Refining a helical minibinder against a RelA/SpoT domain protein

The target is a RelA/SpoT domain-containing protein from Psychrobacter pacificensis: MKDSIPSKKQVKKAGEALANSNSSTSEYKKAMQVLSIWRSLHTTPLNTFQTTLRRKVKSLNFYSPIIAQRLKRTPSIILKLQRFQDMNLARMQDIGGLRIVLSTVGEVYRLQKNILEKSSRFDHDLKKLNDYIHDPKPDGYRGLHLIFRYKSVVHPHLDGLLIELNRPDYIGE

The starting design is a 75-residue minibinder: QSSSSSSGSSSGSAEVLEDIEEILSLMGGAKKEIADLIEEARENPKNAKSTRKKIISIARILIVLARLLIFFLQQ

In silico complex, binder last:
Amino acid sequence: MKDSIPSKKQVKKAGEALANSNSSTSEYKKAMQVLSIWRSLHTTPLNTFQTTLRRKVKSLNFYSPIIAQRLKRTPSIILKLQRFQDMNLARMQDIGGLRIVLSTVGEVYRLQKNILEKSSRFDHDLKKLNDYIHDPKPDGYRGLHLIFRYKSVVHPHLDGLLIELNRPDYIGE
Amino acid sequence: QSSSSSSGSSSGSAEVLEDIEEILSLMGGAKKEIADLIEEARENPKNAKSTRKKIISIARILIVLARLLIFFLQQ
Repeated sequence: MKDSIPSKKQVKKAGEALANSNSSTSEYKKAMQVLSIWRSLHTTPLNTFQTTLRRKVKSLNFYSPIIAQRLKRTPSIILKLQRFQDMNLARMQDIGGLRIVLSTVGEVYRLQKNILEKSSRFDHDLKKLNDYIHDPKPDGYRGLHLIFRYKSVVHPHLDGLLIELNRPDYIGE
Repeated sequence: QSSSSSSGSSSGSAEVLEDIEEILSLMGGAKKEIADLIEEARENPKNAKSTRKKIISIARILIVLARLLIFFLQQ
């Protein structure tokens, strides 16, 4: 089987086949292979983001920061495609992400400002900012989501890498 | 015990087992959601039609998960 980098059109078709209960076994198997490659393409951009963000976190001298990479599991990706019938797998924004846990809301907003200032060496396009600290999700989740487009000269641009900034779920009143 | 790195990993069976565990966890969540909806319908019979539609939607999720489970077990 070729290890070629799939086009965004191929990734979209794979997502459709995975969400379609009537896909043939052959179509489903091919779609799983495309998804596996698409997931793996997020690893190098995440390492790049993590290196940059570790430097920023260090320079801001935060108290006990935690930085962890996340790669969405295949069952969760497919379930999301099933839930949102028109979702394009190539544009799914939360396949690759970094979670940065900081001690206070103040530290979260300081890091956000540092990432977004024009002098930042973080030269990727901000596509979306969701402030769930001010506007919590219905389940009570609070956090700041920065979604960036990662540009590559080698393979298709990734439309979303999620940087999730939050604090521990339990913060004394 | 510490972190697991996926660098250069050819151990596909470990990742497959993790995906199977996630599928089973998602199925458990769907089962609990259906059970909660059935209890809600018993307490509020006026919502029976809406509750039935929600249960059908979750059942379709279970079909997707079952197909995925079979796929990983056939690897």

All structures and binding effects here come from computation, and none has been measured.

The binder sits on the target with two helices. On the first, E15, E18 and D19 form salt bridges with target R73, E22 hydrogen bonds to target S76, and I23 and L26 rest on target P75. On the second, I61 and V64 meet target L79 and Q82, R67 hydrogen bonds to a target loop at S21 and S23, and L68, F71 and F72 gather around target M32. Each step mutates the template, meaning the best design so far.

1. Changing E to H at position 15, D to N at 19 and F to M at 71 is expected to reduce affinity. The variant cannot be placed reliably, so its contacts are unknown. It loses two acids that pair with target R73 and an aromatic ring lying on target Y28, K29 and M32. Any of these losses could matter, and the template stays.

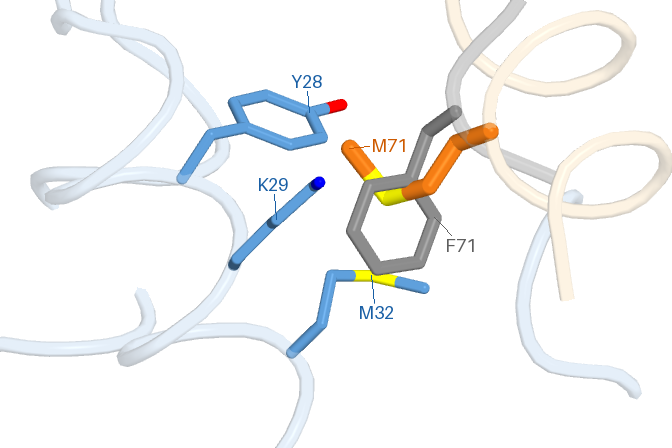
F to M at binder position 71 beside target Y28, K29 and M32, with the old side chain gray, the new one orange and target residues blue. These views use one predicted model apiece and draw its polar contacts as dashes; the text follows the consensus of the predictions, so the two can differ.

2. With S to G at position 7 and I to A at 23, predicted affinity increases greatly. Position 7, in a loop, has no lasting target contact either way, while A23 still touches target P75. Binder E33 gains a salt bridge to target R83, I61 also reaches that arginine, and L68 reaches target T74. A smaller residue at 23 may let the helices settle closer, though neither mutation is tested alone. Both enter the template.

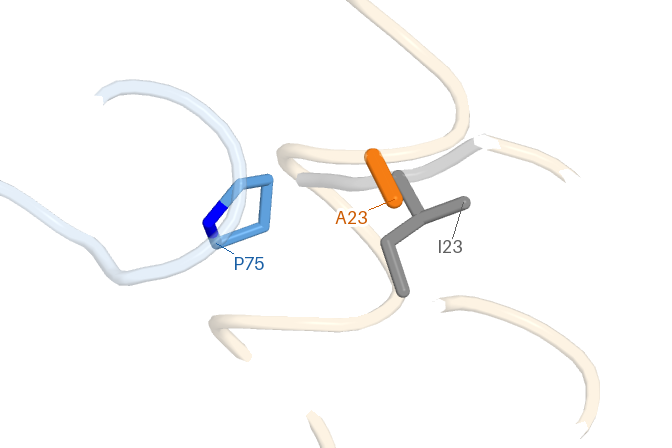
I to A at binder position 23, with target P75.

3. R to Q at position 67 plus F to L at 71 makes the modelled interaction much weaker, and no dependable pose emerges. In the template, R67 hydrogen bonds to the backbone of target N20, S21 and S23, and F71 covers target Y28 and M32. Glutamine is shorter and uncharged, and leucine lacks the flat ring, so both anchors may suffer. The pair is dropped.

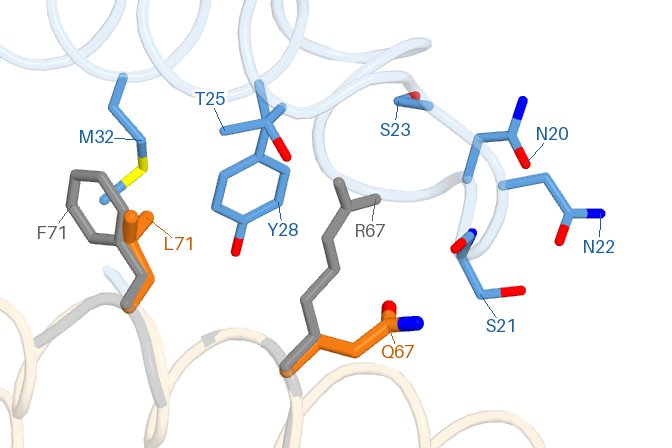
R to Q at 67 and F to L at 71, overlaid on the earlier design's pose, near target N20 to S23, T25, Y28 and M32.

4. G to A at position 28 of the binder is computed to be strongly unfavorable. Neither residue holds a target contact, yet binder R67 stops packing against target S23 and F72 leaves target M32. The contacts do not explain so large an effect; perhaps the binder's fold needs glycine's small size or backbone freedom here. Glycine stays.

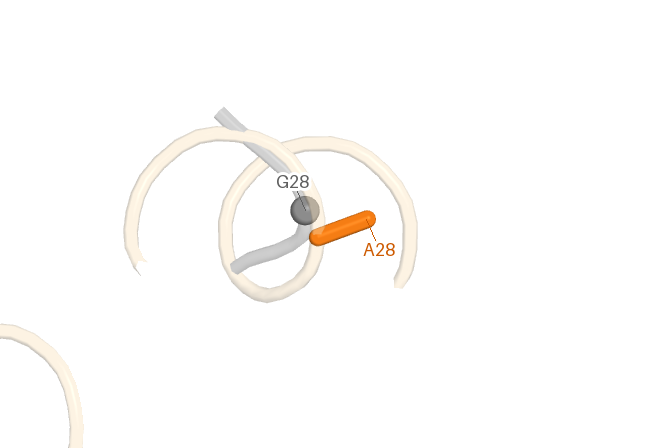
G to A at binder position 28, with no target residue near enough to draw.

5. Predicted affinity decreases sharply with L to W at position 26, R to Y at 67 and F to W at 71. The variant's placement is uncertain. The larger rings may not fit where L26 meets target P75 and L79 or where F71 meets target Y28, and tyrosine cannot reproduce arginine's hydrogen bonding to the loop. None is kept.

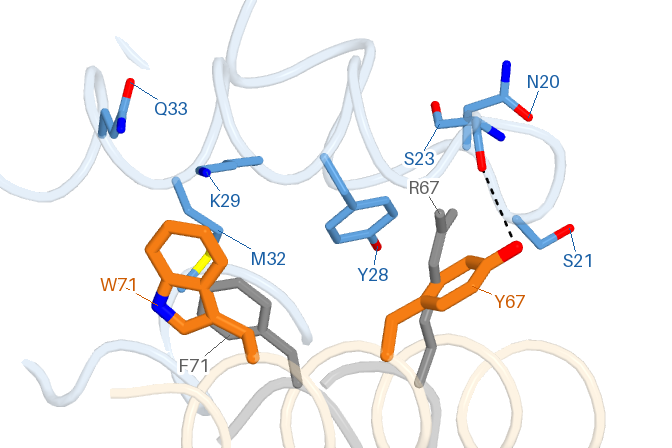
R to Y at 67 and F to W at 71, near target N20, S21, S23, Y28, K29, M32 and Q33.

6. Combining E to Q at position 33 with L to F at 68 weakens the modelled interaction. Q33 loses the salt bridge to target R83. F68 touches the same target residues as leucine (M32, T74, P75 and I78), but binder F72 comes away from T74 and P75. Lost charge, crowding or both could be responsible, and the template is unchanged.

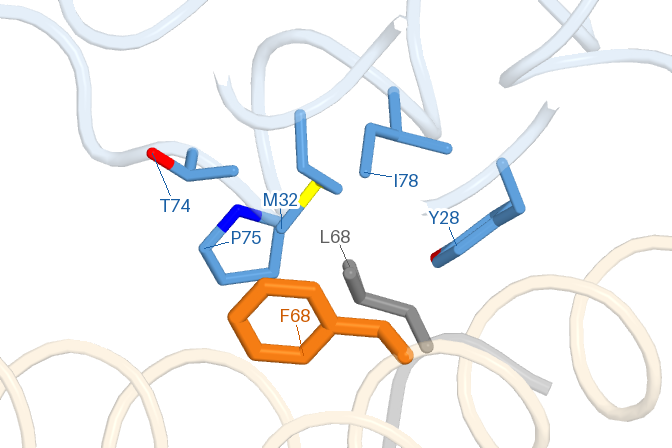
L to F at binder position 68, among target Y28, M32, T74, P75 and I78.

7. L to A at position 68 is expected to enhance affinity. Alanine gives up leucine's packing and makes a backbone hydrogen bond with target Y28. Binder V64 now reaches target A19 and I78, and L65 reaches target P75, although R67 loses its bonds to target N20 and S21. Leucine may have been propping the helix away from the surface. A68 is carried forward.

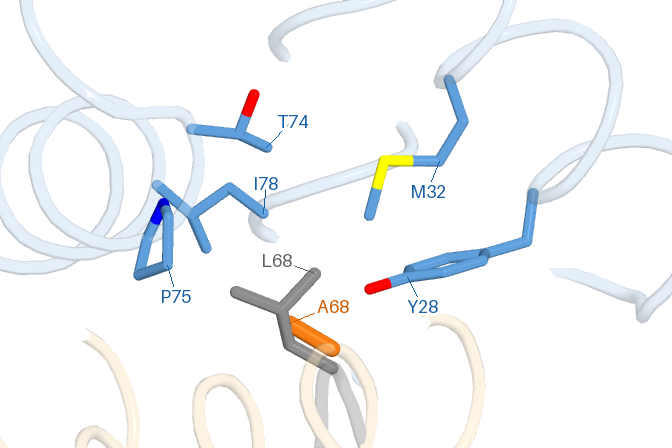
L to A at binder position 68, among target Y28, M32, T74, P75 and I78.

8. S to R at position 13 leaves predicted affinity about the same. Neither side chain engages the target steadily, which probably explains the indifference, and a new contact between binder L26 and target S76 brings no clear benefit. The template keeps serine.

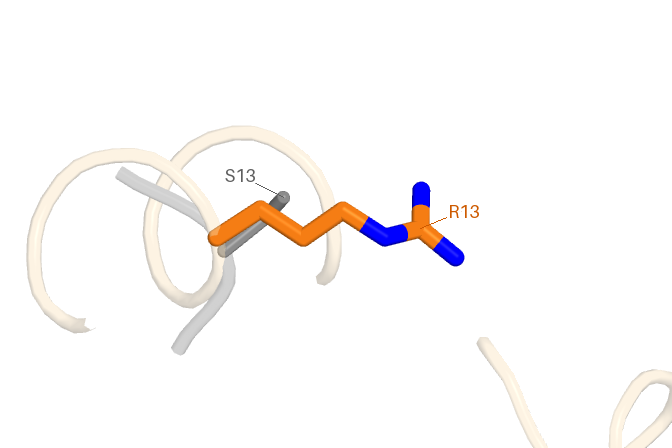
S to R at binder position 13, with no target residue within drawing range.

9. Together, E to T at position 22, V to P at 64 and F to Y at 71 are computed to be unfavorable. T22 loses the hydrogen bond to target S76. P64 keeps target Q82 but loses A19 and I78, and proline can also distort a helix. Y71 retains phenylalanine's contacts, making the other two the likelier causes. All three are discarded.

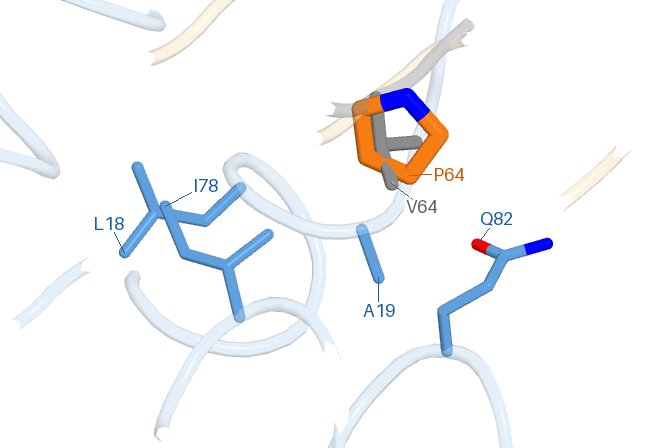
V to P at binder position 64, near target L18, A19, I78 and Q82.

10. After A to E at position 30, the modelled interaction is essentially unchanged. Glutamate forms a salt bridge with target R83, where alanine made no steady contact. The attraction may only offset the cost of taking both charges partly out of water. It is not adopted in this step.

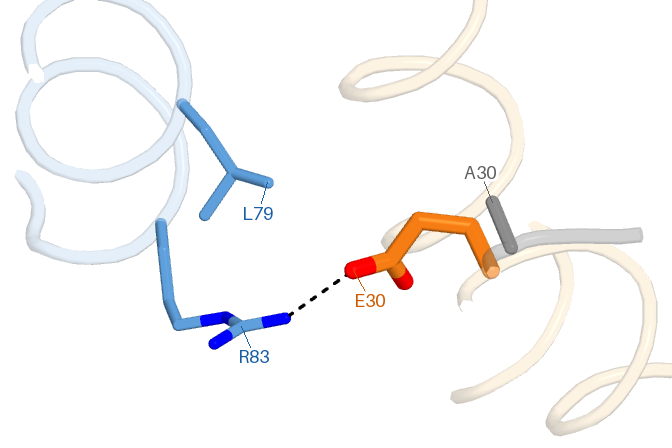
A to E at binder position 30, with target L79 and R83.

11. E to M at position 18, A to E at 30 and I to N at 61 increase predicted affinity. M18 packs against target R73 in place of a salt bridge, E30 pairs with target R83, and N61 keeps target L79 while releasing R83. Binder R67 regains its bond to target N20. Since E30 alone changes little, the gain presumably involves the others: methionine may suit the arginine's nonpolar stem, and asparagine may leave room for the E30 bridge. All three join the template.

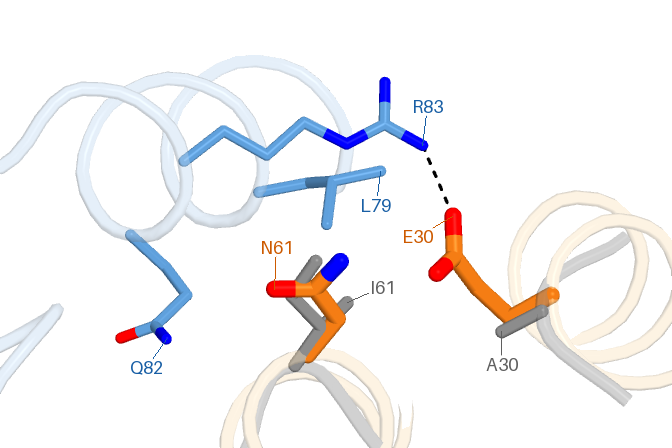
I to N at 61 and A to E at 30, near target L79, Q82 and R83.

12. S to G at position 4, A to S at 23 and E to K at 30 are expected to reduce affinity. Position 4 stays off the target and S23 still touches target P75. K30 packs against target L79 but puts a positive charge beside target R83, and binder V64 and L65 lose target A19 and P75, respectively. Repulsion is a plausible cause, though not isolated. The template stands.

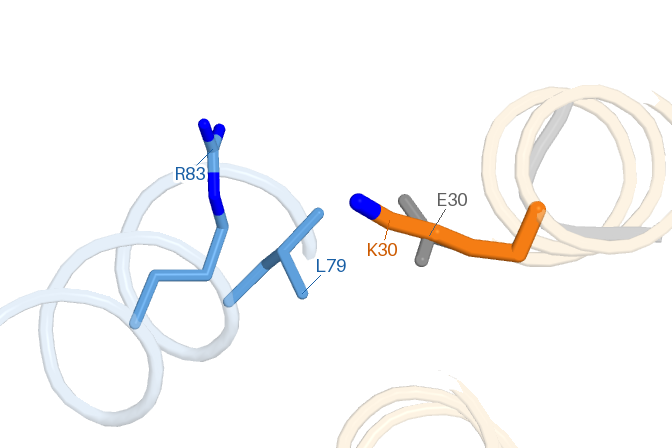
E to K at binder position 30, with target L79 and R83.

13. The modelled interaction gets far weaker with L to F at position 65. The ring keeps leucine's contacts with target P75 and L79, but binder V64 loses target A19 and R67 loses a hydrogen bond to target S23. The added bulk may shift the helix, so leucine remains.

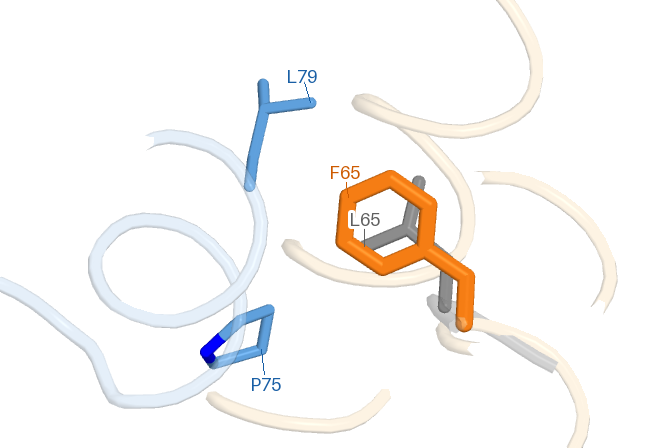
L to F at binder position 65, against target P75 and L79.

14. A to W at position 23, R to F at 67 and F to V at 71 cause a large decrease in predicted affinity. No trustworthy binding arrangement is found. Tryptophan probably crowds target P75, phenylalanine has no side-chain donors for the target loop, and valine would cover less of target Y28, K29 and M32. The set is rejected.

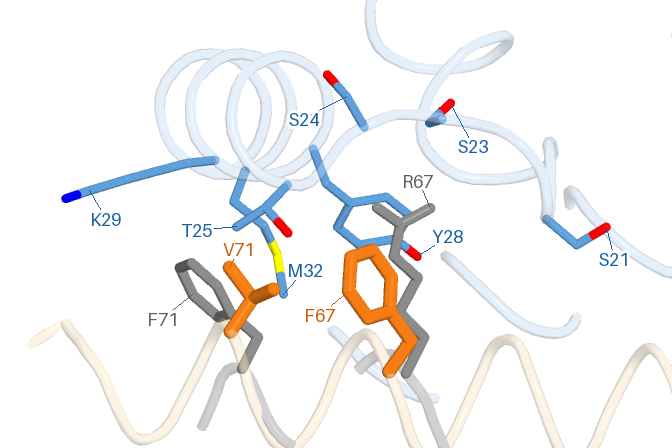
R to F at 67 and F to V at 71, near target S21, S23, S24, T25, Y28, K29 and M32.

15. L to Y at position 65 is computed to be highly unfavorable. Tyrosine keeps target L79 but loses P75, while binder L26 leaves target S76 and R67 loses its bond to target N20. Together with step 13, this suggests that the site accommodates an aromatic ring poorly. Leucine is retained.

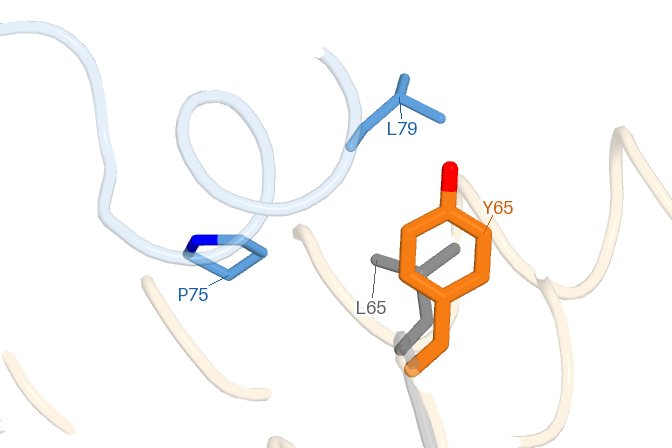
L to Y at binder position 65, near target P75 and L79.

The best design comes from step 11, with a confidently modelled interface and much higher predicted affinity than the start. It carries S to G at 7, E to M at 18, I to A at 23, A to E at 30, I to N at 61 and L to A at 68: QSSSSSGGSSSGSAEVLMDIEEALSLMGGEKKEIADLIEEARENPKNAKSTRKKIISIARNLIVLARALIFFLQQ

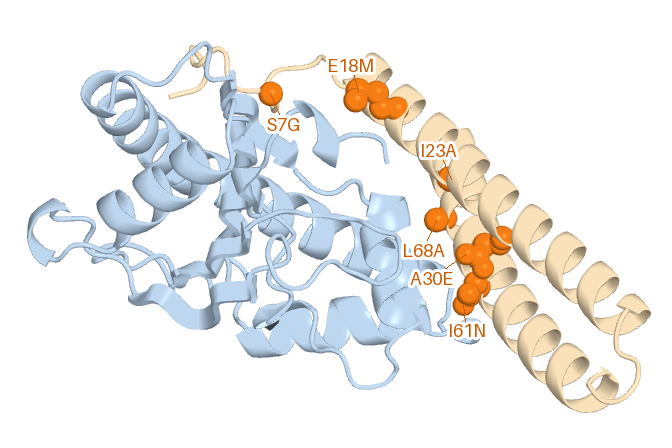
The final complex, target pale blue and binder pale orange, with side chains that differ from the start as orange spheres.

For this target, the predictions favor a close fit around P75, I78 and L79, using alanine at binder positions 23 and 68, leucine at 26 and 65, and valine at 64. They favor designs with acids at binder 15 and 19 and methionine at 18 for target R73, glutamate at 22 for target S76, and glutamate at 30 with asparagine at 61 near target R83. Binder R67 supplies hydrogen bonds to the target's N20 to S23 loop, while F71 and F72 cover the patch around target M32. Many of these preferences rest on grouped mutations. The clearest things to avoid are aromatic rings at binder 65 and alanine in place of binder G28; with less certainty, the predictions also disfavor proline at 64, positive charge facing target R83, and replacing binder R67 and F71 together.